# Changing a minibinder against a PadR family regulator

The target was a PadR family transcriptional regulator from Micrococcales.

Target sequence: MLPLVVLQLIQQEESYGYELVERLTALDLEVSTGLVYPVLNRLERDSLVTTFSRSSPSGPPRKYFALTDAGEIALAVARHQWEQTATAVSEAIELERQ

Starting binder: SDSELLRNYYLDAEKQFIKIVIKYEAIGKGVLKEAKKELTKVFKKLRKKHLKDVKDKKSKASKKANKIEKIFLDAAKVYLN

This is the structural model for those sequences.
């Protein structure tokens, strides 16, 4: 689940590790750096994300994450799996949607 | 209405499912039984919060809530396996 959410966030906007923690908190998921960084390291090890440096005027350069082509594919597969659950729930709830 | 109450229940249940799956995913393997137990406790709590005025277990809303909970409990196997 957390890898899916992290890949989705990176696809929407390339991000550095602490920014991803803040964006997760804005989704009310409250995931610590101690959980986010191991996920990012695994995604990078598996070549699902790549990194680049960006300058910061107020501090050291930040390590940004971007999806690779393999990362886009992995995200699409993971989203499809989640969509099966979401569709099943939607069918159970909505008999009269019109 | 029952449909509005059920939608509010579902939105809250989905959020809690995501939170609980992330929590147990971080713990590691062999956690599915405990995760389902916590999900069941949380879904019971959410039913009291959102479906308090739907007392009849045979109501459409209660049956739909049962179905939603089963779908989420089965889905936990996908992420915590």

Every structure and outcome here reflects how a prediction model saw the interface, and none was measured in a lab.

## E14→V

We begin in helix 1 of the starting binder, our first incumbent, where E14 lay against target W82. The change to valine was computed to be unfavorable. V14 still touched W82, but binder I18 and Y79 no longer did, so a short, branched side chain may have altered the fit around that ring.

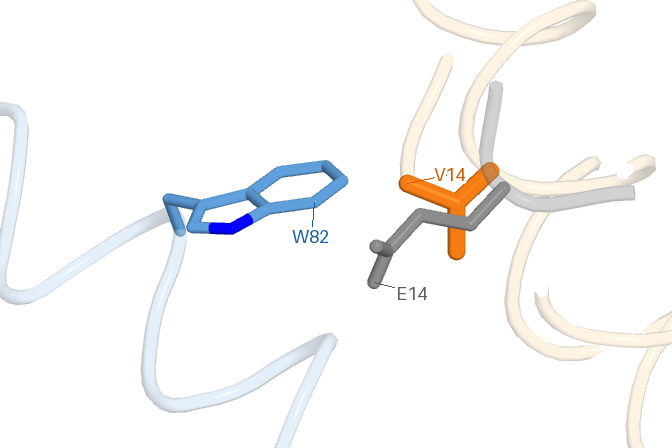
Binder E14→V beside target W82, with the old side chain gray, the new one orange and the target blue. Dashes in these pictures mark polar contacts in a single prediction; the text goes by what most predictions agree on, which may be fewer bonds.

## E25→T

Farther along helix 1, binder E25 rested on target M1 and hydrogen-bonded to the backbone of M1 and L2. With threonine there, predicted binding was much weaker. The binder could not be placed reliably, perhaps because threonine was too short to make those bonds.

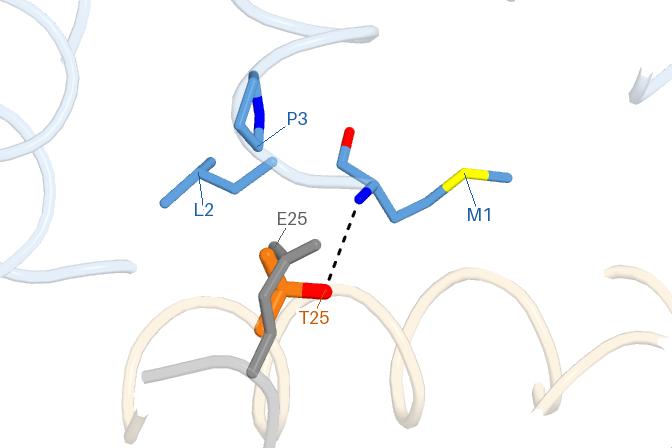
Binder E25→T, shown with target M1, L2 and P3.

## E14→Y

The next design put tyrosine in place of binder E14, the neighbor of target W82. This was computed to be strongly unfavorable. No dependable bound arrangement emerged, so crowding between the rings is only a guess.

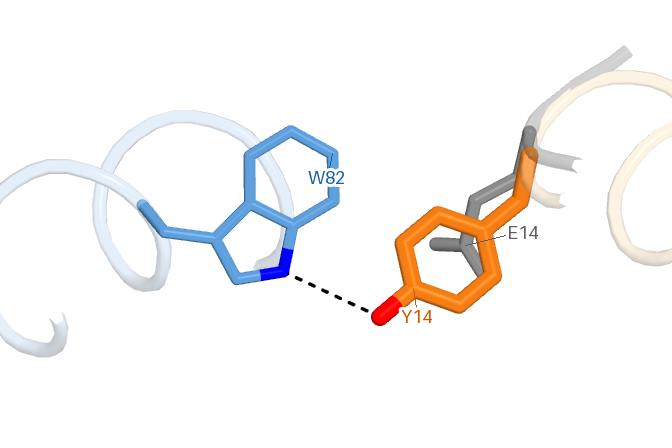
Binder E14→Y next to target W82.

## A61→V

In helix 3, binder A61, which had no lasting contact with the target, became valine. Predicted binding was essentially unchanged, and the incumbent stayed. Valine found no stable partner either, suggesting that this position lay outside the interface.

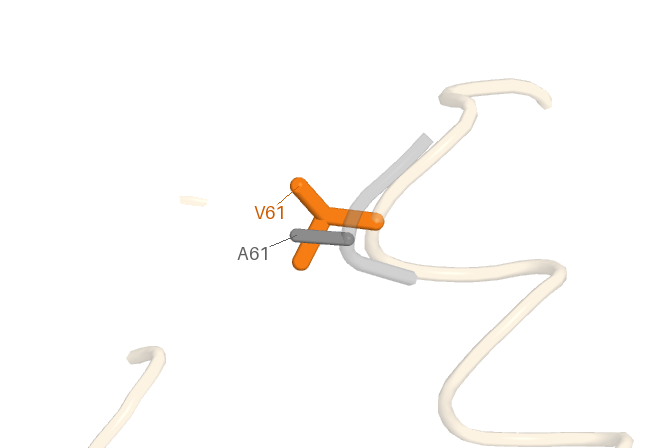
Binder A61→V, with no target residue near enough to draw.

## K64→E

Binder K64, in helix 3, leaned on target I93 and hydrogen-bonded to its backbone. Reversing the charge with glutamate weakened predicted binding. E64 gave up those contacts and sat against target E96, where the like charges probably repelled each other.

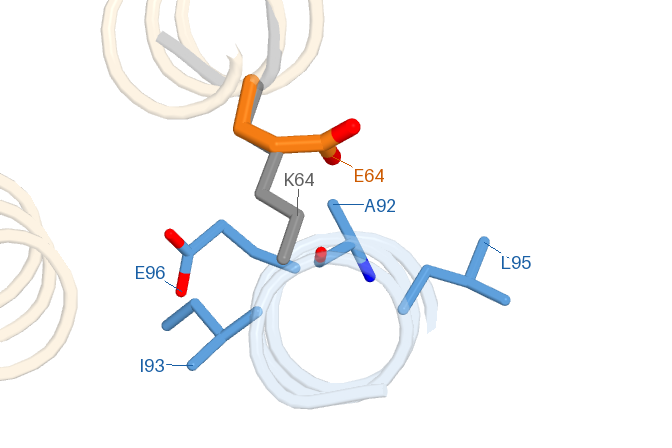
Binder K64→E among target A92, I93, L95 and E96.

## E25→I

Isoleucine next replaced binder E25, which bonded to the backbone of target M1 and L2. The change was computed to be highly unfavorable. The binder's placement became uncertain, plausibly because a hydrocarbon side chain cannot accept hydrogen bonds.

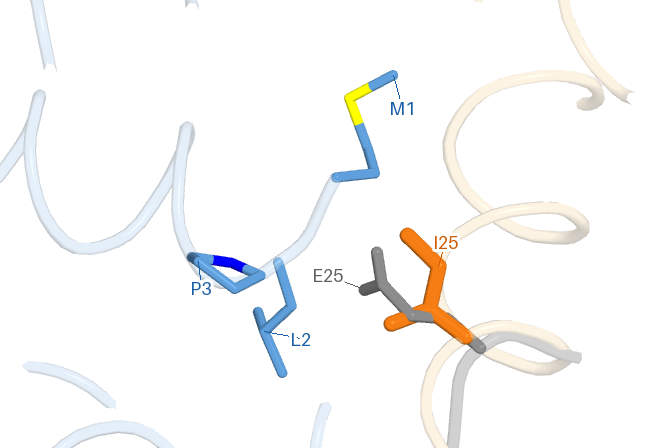
Binder E25→I laid onto the earlier design's pose, with target M1, L2 and P3.

## E25→Y

The same binder glutamate, the partner of target M1 and L2, then became tyrosine. Predicted binding was weaker than the incumbent's.

The binder shifted. Y25 touched target M1, L2, P3, V39, R42 and L43, with a backbone hydrogen bond to R42 and a hydrogen bond to D46. Binder K15, I18 and I22 gained target L29, V5 and V6, respectively. Meanwhile, binder I18 left target W82, binder V21 left target M1, and binder K19 lost its bond to the backbone of target D28. Apparently the broader contact did not repay the loss of the original interactions.

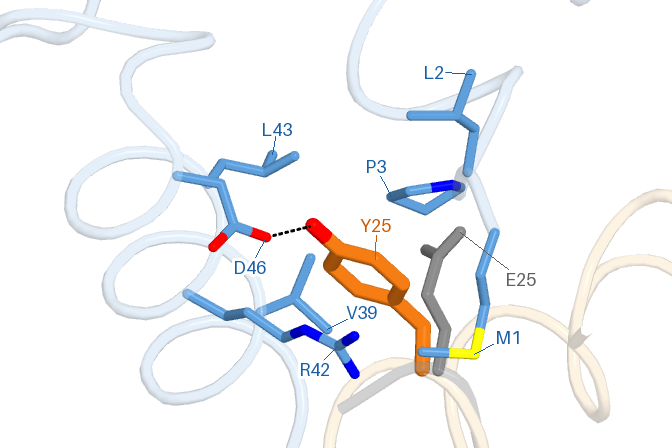
Binder E25→Y, with the old binder laid onto the new pose, near target M1, L2, R42 and D46.

## V78→N

Near the end of helix 3, binder V78 touched target Q81. Changing it to asparagine was computed to be favorable, and this design became the incumbent. N78 kept the Q81 contact, while binder Y79 lost touch with target W82. An amide may suit a polar glutamine neighbor better than valine does, though no new hydrogen bond appeared.

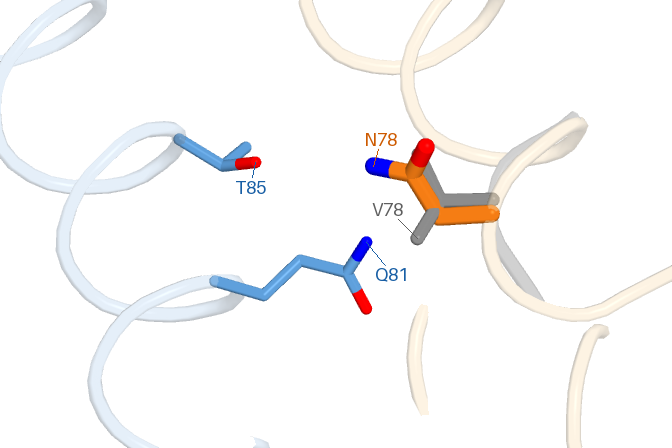
Binder V78→N alongside target Q81 and T85.

## I68→V

With N78 carried forward, valine replaced binder I68, a helix 3 residue nestled against target V89 and I93. Predicted binding grew stronger, and the incumbent now carried both changes. V68 held on to V89 alone. The smaller side chain may have let the helices settle together, but the contacts did not explain the gain.

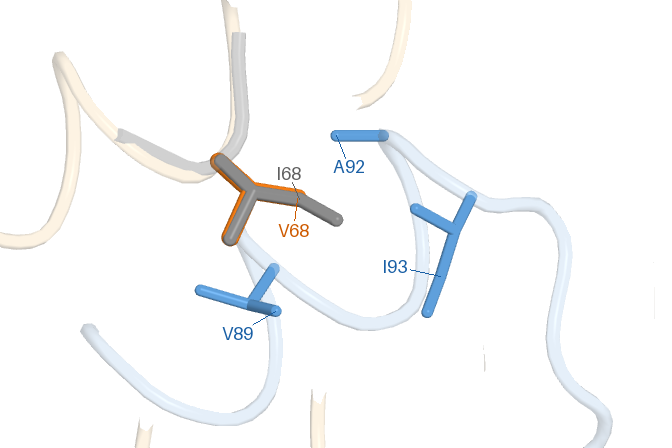
Binder I68→V facing target V89, A92 and I93.

## E25→D

Aspartate kept the charge of binder E25 while shortening the side chain that reached the backbone of target M1 and L2. Predicted binding was far weaker. D25 touched only target P3, and a contact between binder A75 and target T85 disappeared. Charge alone seemed insufficient without glutamate's reach.

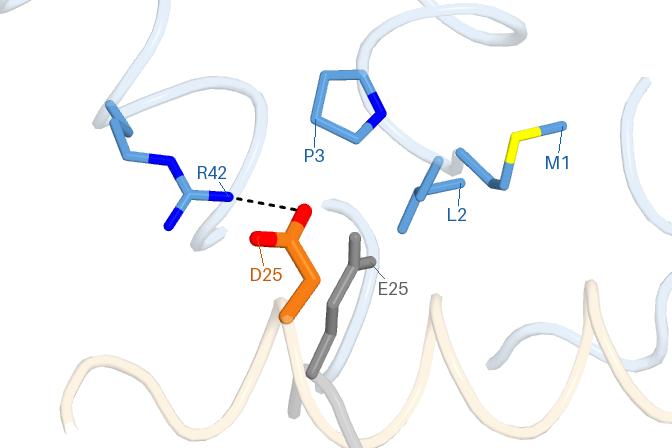
Binder E25→D with target M1, L2, P3 and R42.

## R7→E

Early in helix 1, binder R7 made no consistent contact with the target. Its change to glutamate was computed to be about neutral and was not kept. E7 was equally unengaged, which probably explains why its charge mattered so little.

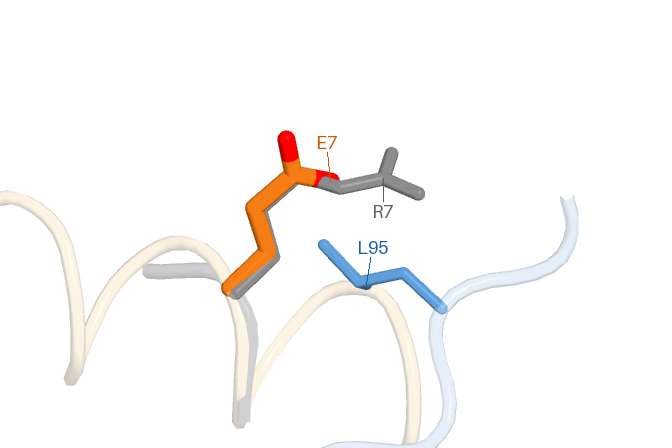
Binder R7→E, shown with target L95.

## A75→F

Binder A75, in helix 3, sat against target T85, and this design enlarged it to phenylalanine. The change was computed to be very unfavorable. The ring reached target M1, W82 and T85, and binder Y79 gained a hydrogen bond to the M1 backbone. However, binder I18 came off M1 and binder N78 came off target Q81. The added bulk likely disturbed a close fit.

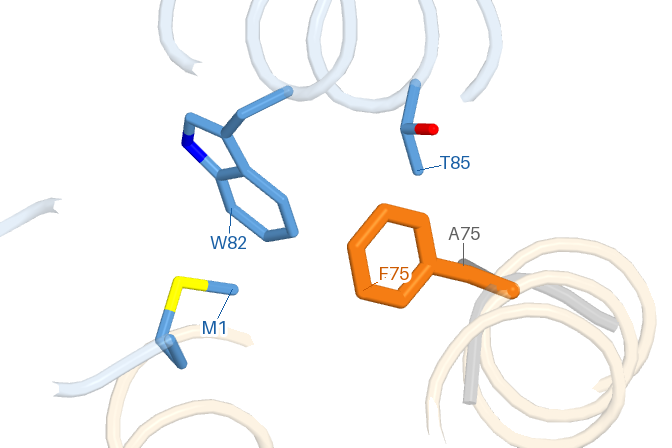
Binder A75→F amid target M1, W82 and T85.

## K64→Q

In the incumbent, binder K64 rested on target I93. Substituting glutamine left predicted binding about level, so lysine stayed. Q64 only grazed target A92 and I93. A positive charge therefore seemed dispensable, and glutamate's earlier penalty more likely came from its negative charge.

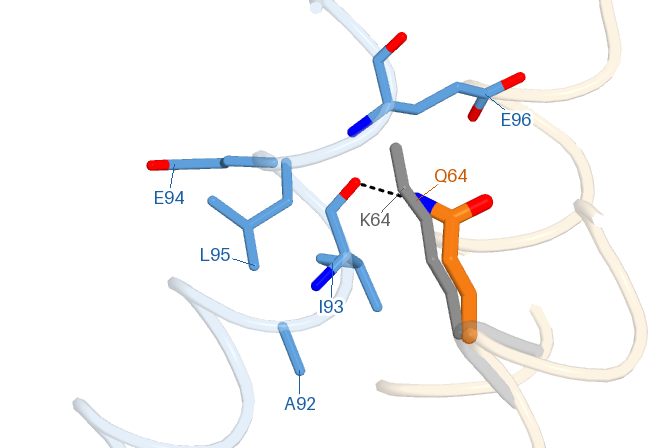
Binder K64→Q beside target residues A92 through E96.

## Y10→E

Binder Y10, in helix 1, lay across target V89 and I93. With glutamate in its place, predicted binding was stronger, and E10 joined V68 and N78 in the incumbent. It touched the same residues, presumably through the nonpolar stem of its side chain. Those unchanged contacts left the gain unexplained.

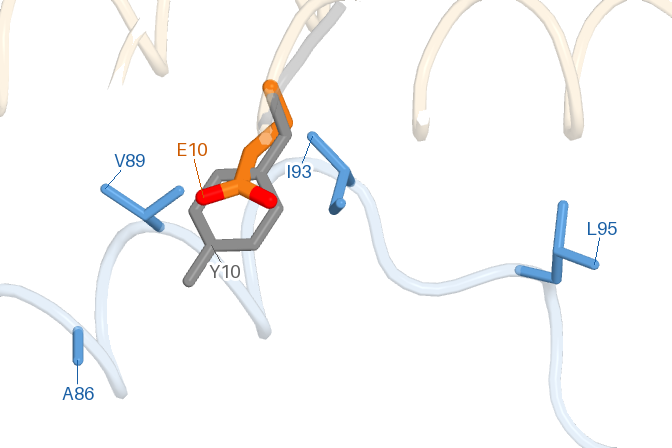
Binder Y10→E near target A86, V89, I93 and L95.

## Y79→R

At the end of helix 3, binder Y79 pressed against target M1. Arginine there was computed to be strongly unfavorable. The prediction gave no trustworthy bound position. Methionine often sits well against an aromatic ring, and a flexible, charged side chain was probably a poor substitute.

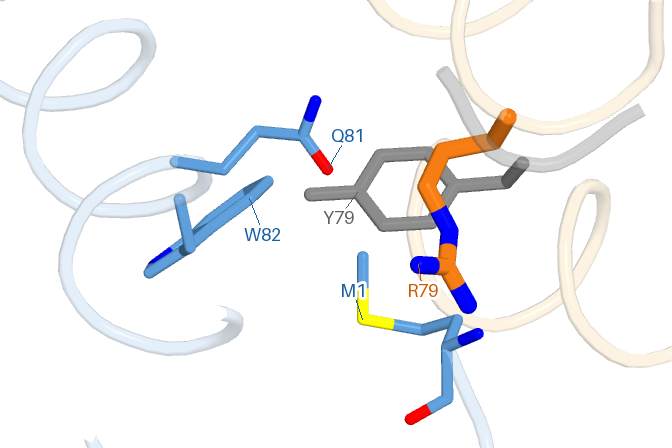
Binder Y79→R laid onto the earlier design's pose, with target M1, Q81 and W82.

## E14→R

Binder E14, still against target W82, next became arginine. Predicted binding hardly moved, and the incumbent was retained. R14 touched target W82 and A86, while binder K15 lost a hydrogen bond to the backbone of target L27. Taken with valine and tyrosine, this suggested that a long, flexible side chain mattered more than the sign of its charge.

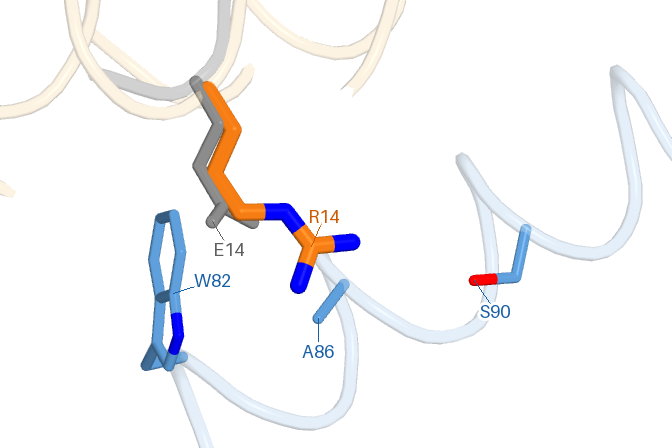
Binder E14→R with target W82, A86 and S90.

## V68→Q

Glutamine then replaced binder V68, which contacted target V89. Predicted binding became much weaker. There was no reliable complex to inspect, but a polar amide may have been costly on a nonpolar patch that had accommodated both isoleucine and valine.

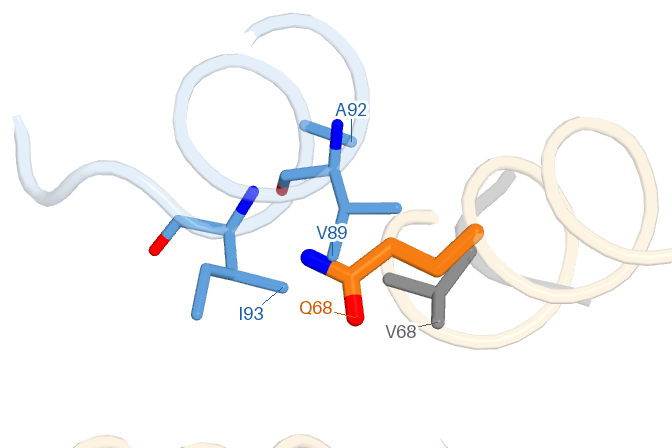
Binder V68→Q laid onto the earlier design's pose, facing target V89, A92 and I93.

## E25→K

Lysine reversed the charge of binder E25, the hydrogen-bond partner of target M1 and L2. This was computed to be highly unfavorable. K25 held no persistent contact, and binder K15, V21 and A75 lost their links to target L27, M1 and T85, respectively. Lysine cannot accept hydrogen bonds as glutamate does, and losing that anchor seemingly loosened the wider interface.

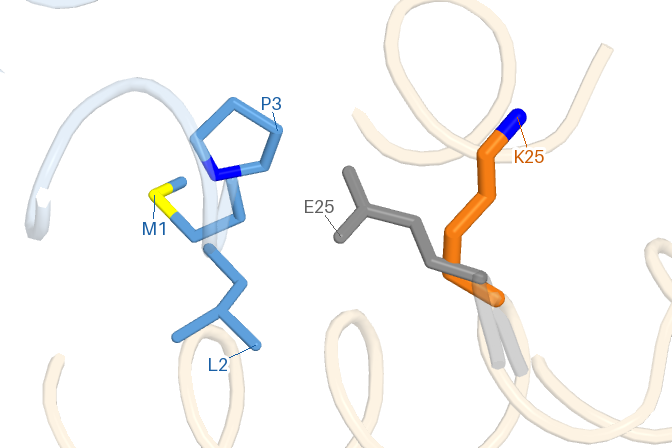
Binder E25→K beside target M1, L2 and P3.

## Y10→E, I68→V and V78→N together

The best design carried these three changes. Its complex was modelled with confidence, and its predicted binding was far stronger than the starting binder's.

Final sequence: SDSELLRNYELDAEKQFIKIVIKYEAIGKGVLKEAKKELTKVFKKLRKKHLKDVKDKKSKASKKANKVEKIFLDAAKNYLN

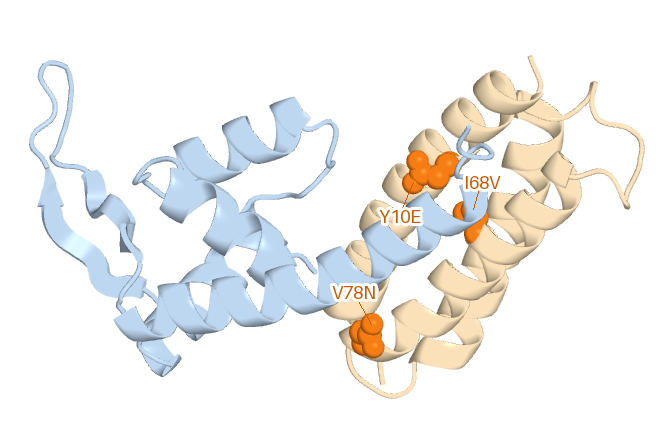
The final complex, with the target pale blue, the binder pale orange and the changed side chains as orange spheres.

So what did this target want? Most clearly, the predictions favored glutamate at binder position 25, bonded to the backbone of target M1 and L2. Every replacement tried weakened predicted binding, even aspartate. Binder I18, V21, I22 and Y79 surrounded target M1, and tyrosine was much preferred to arginine at 79. Binder K19 formed a salt bridge with target D28, though that position was never varied.

Along the target helix from Q81 to I93, the predictions favored modest side chains on binder helix 3: nonpolar valine at 68, small alanine at 75 and polar asparagine at 78. On binder helix 1, they preferred glutamate to tyrosine at 10, and a long, flexible residue at 14. Binder L6, F17, I71 and F72 supplied further nonpolar contacts, all untested.

The predictions argued against a negative charge at binder position 64, a polar side chain at 68, and aromatic bulk at 14 or 75. They favored preserving the existing fit over simply touching more of the target.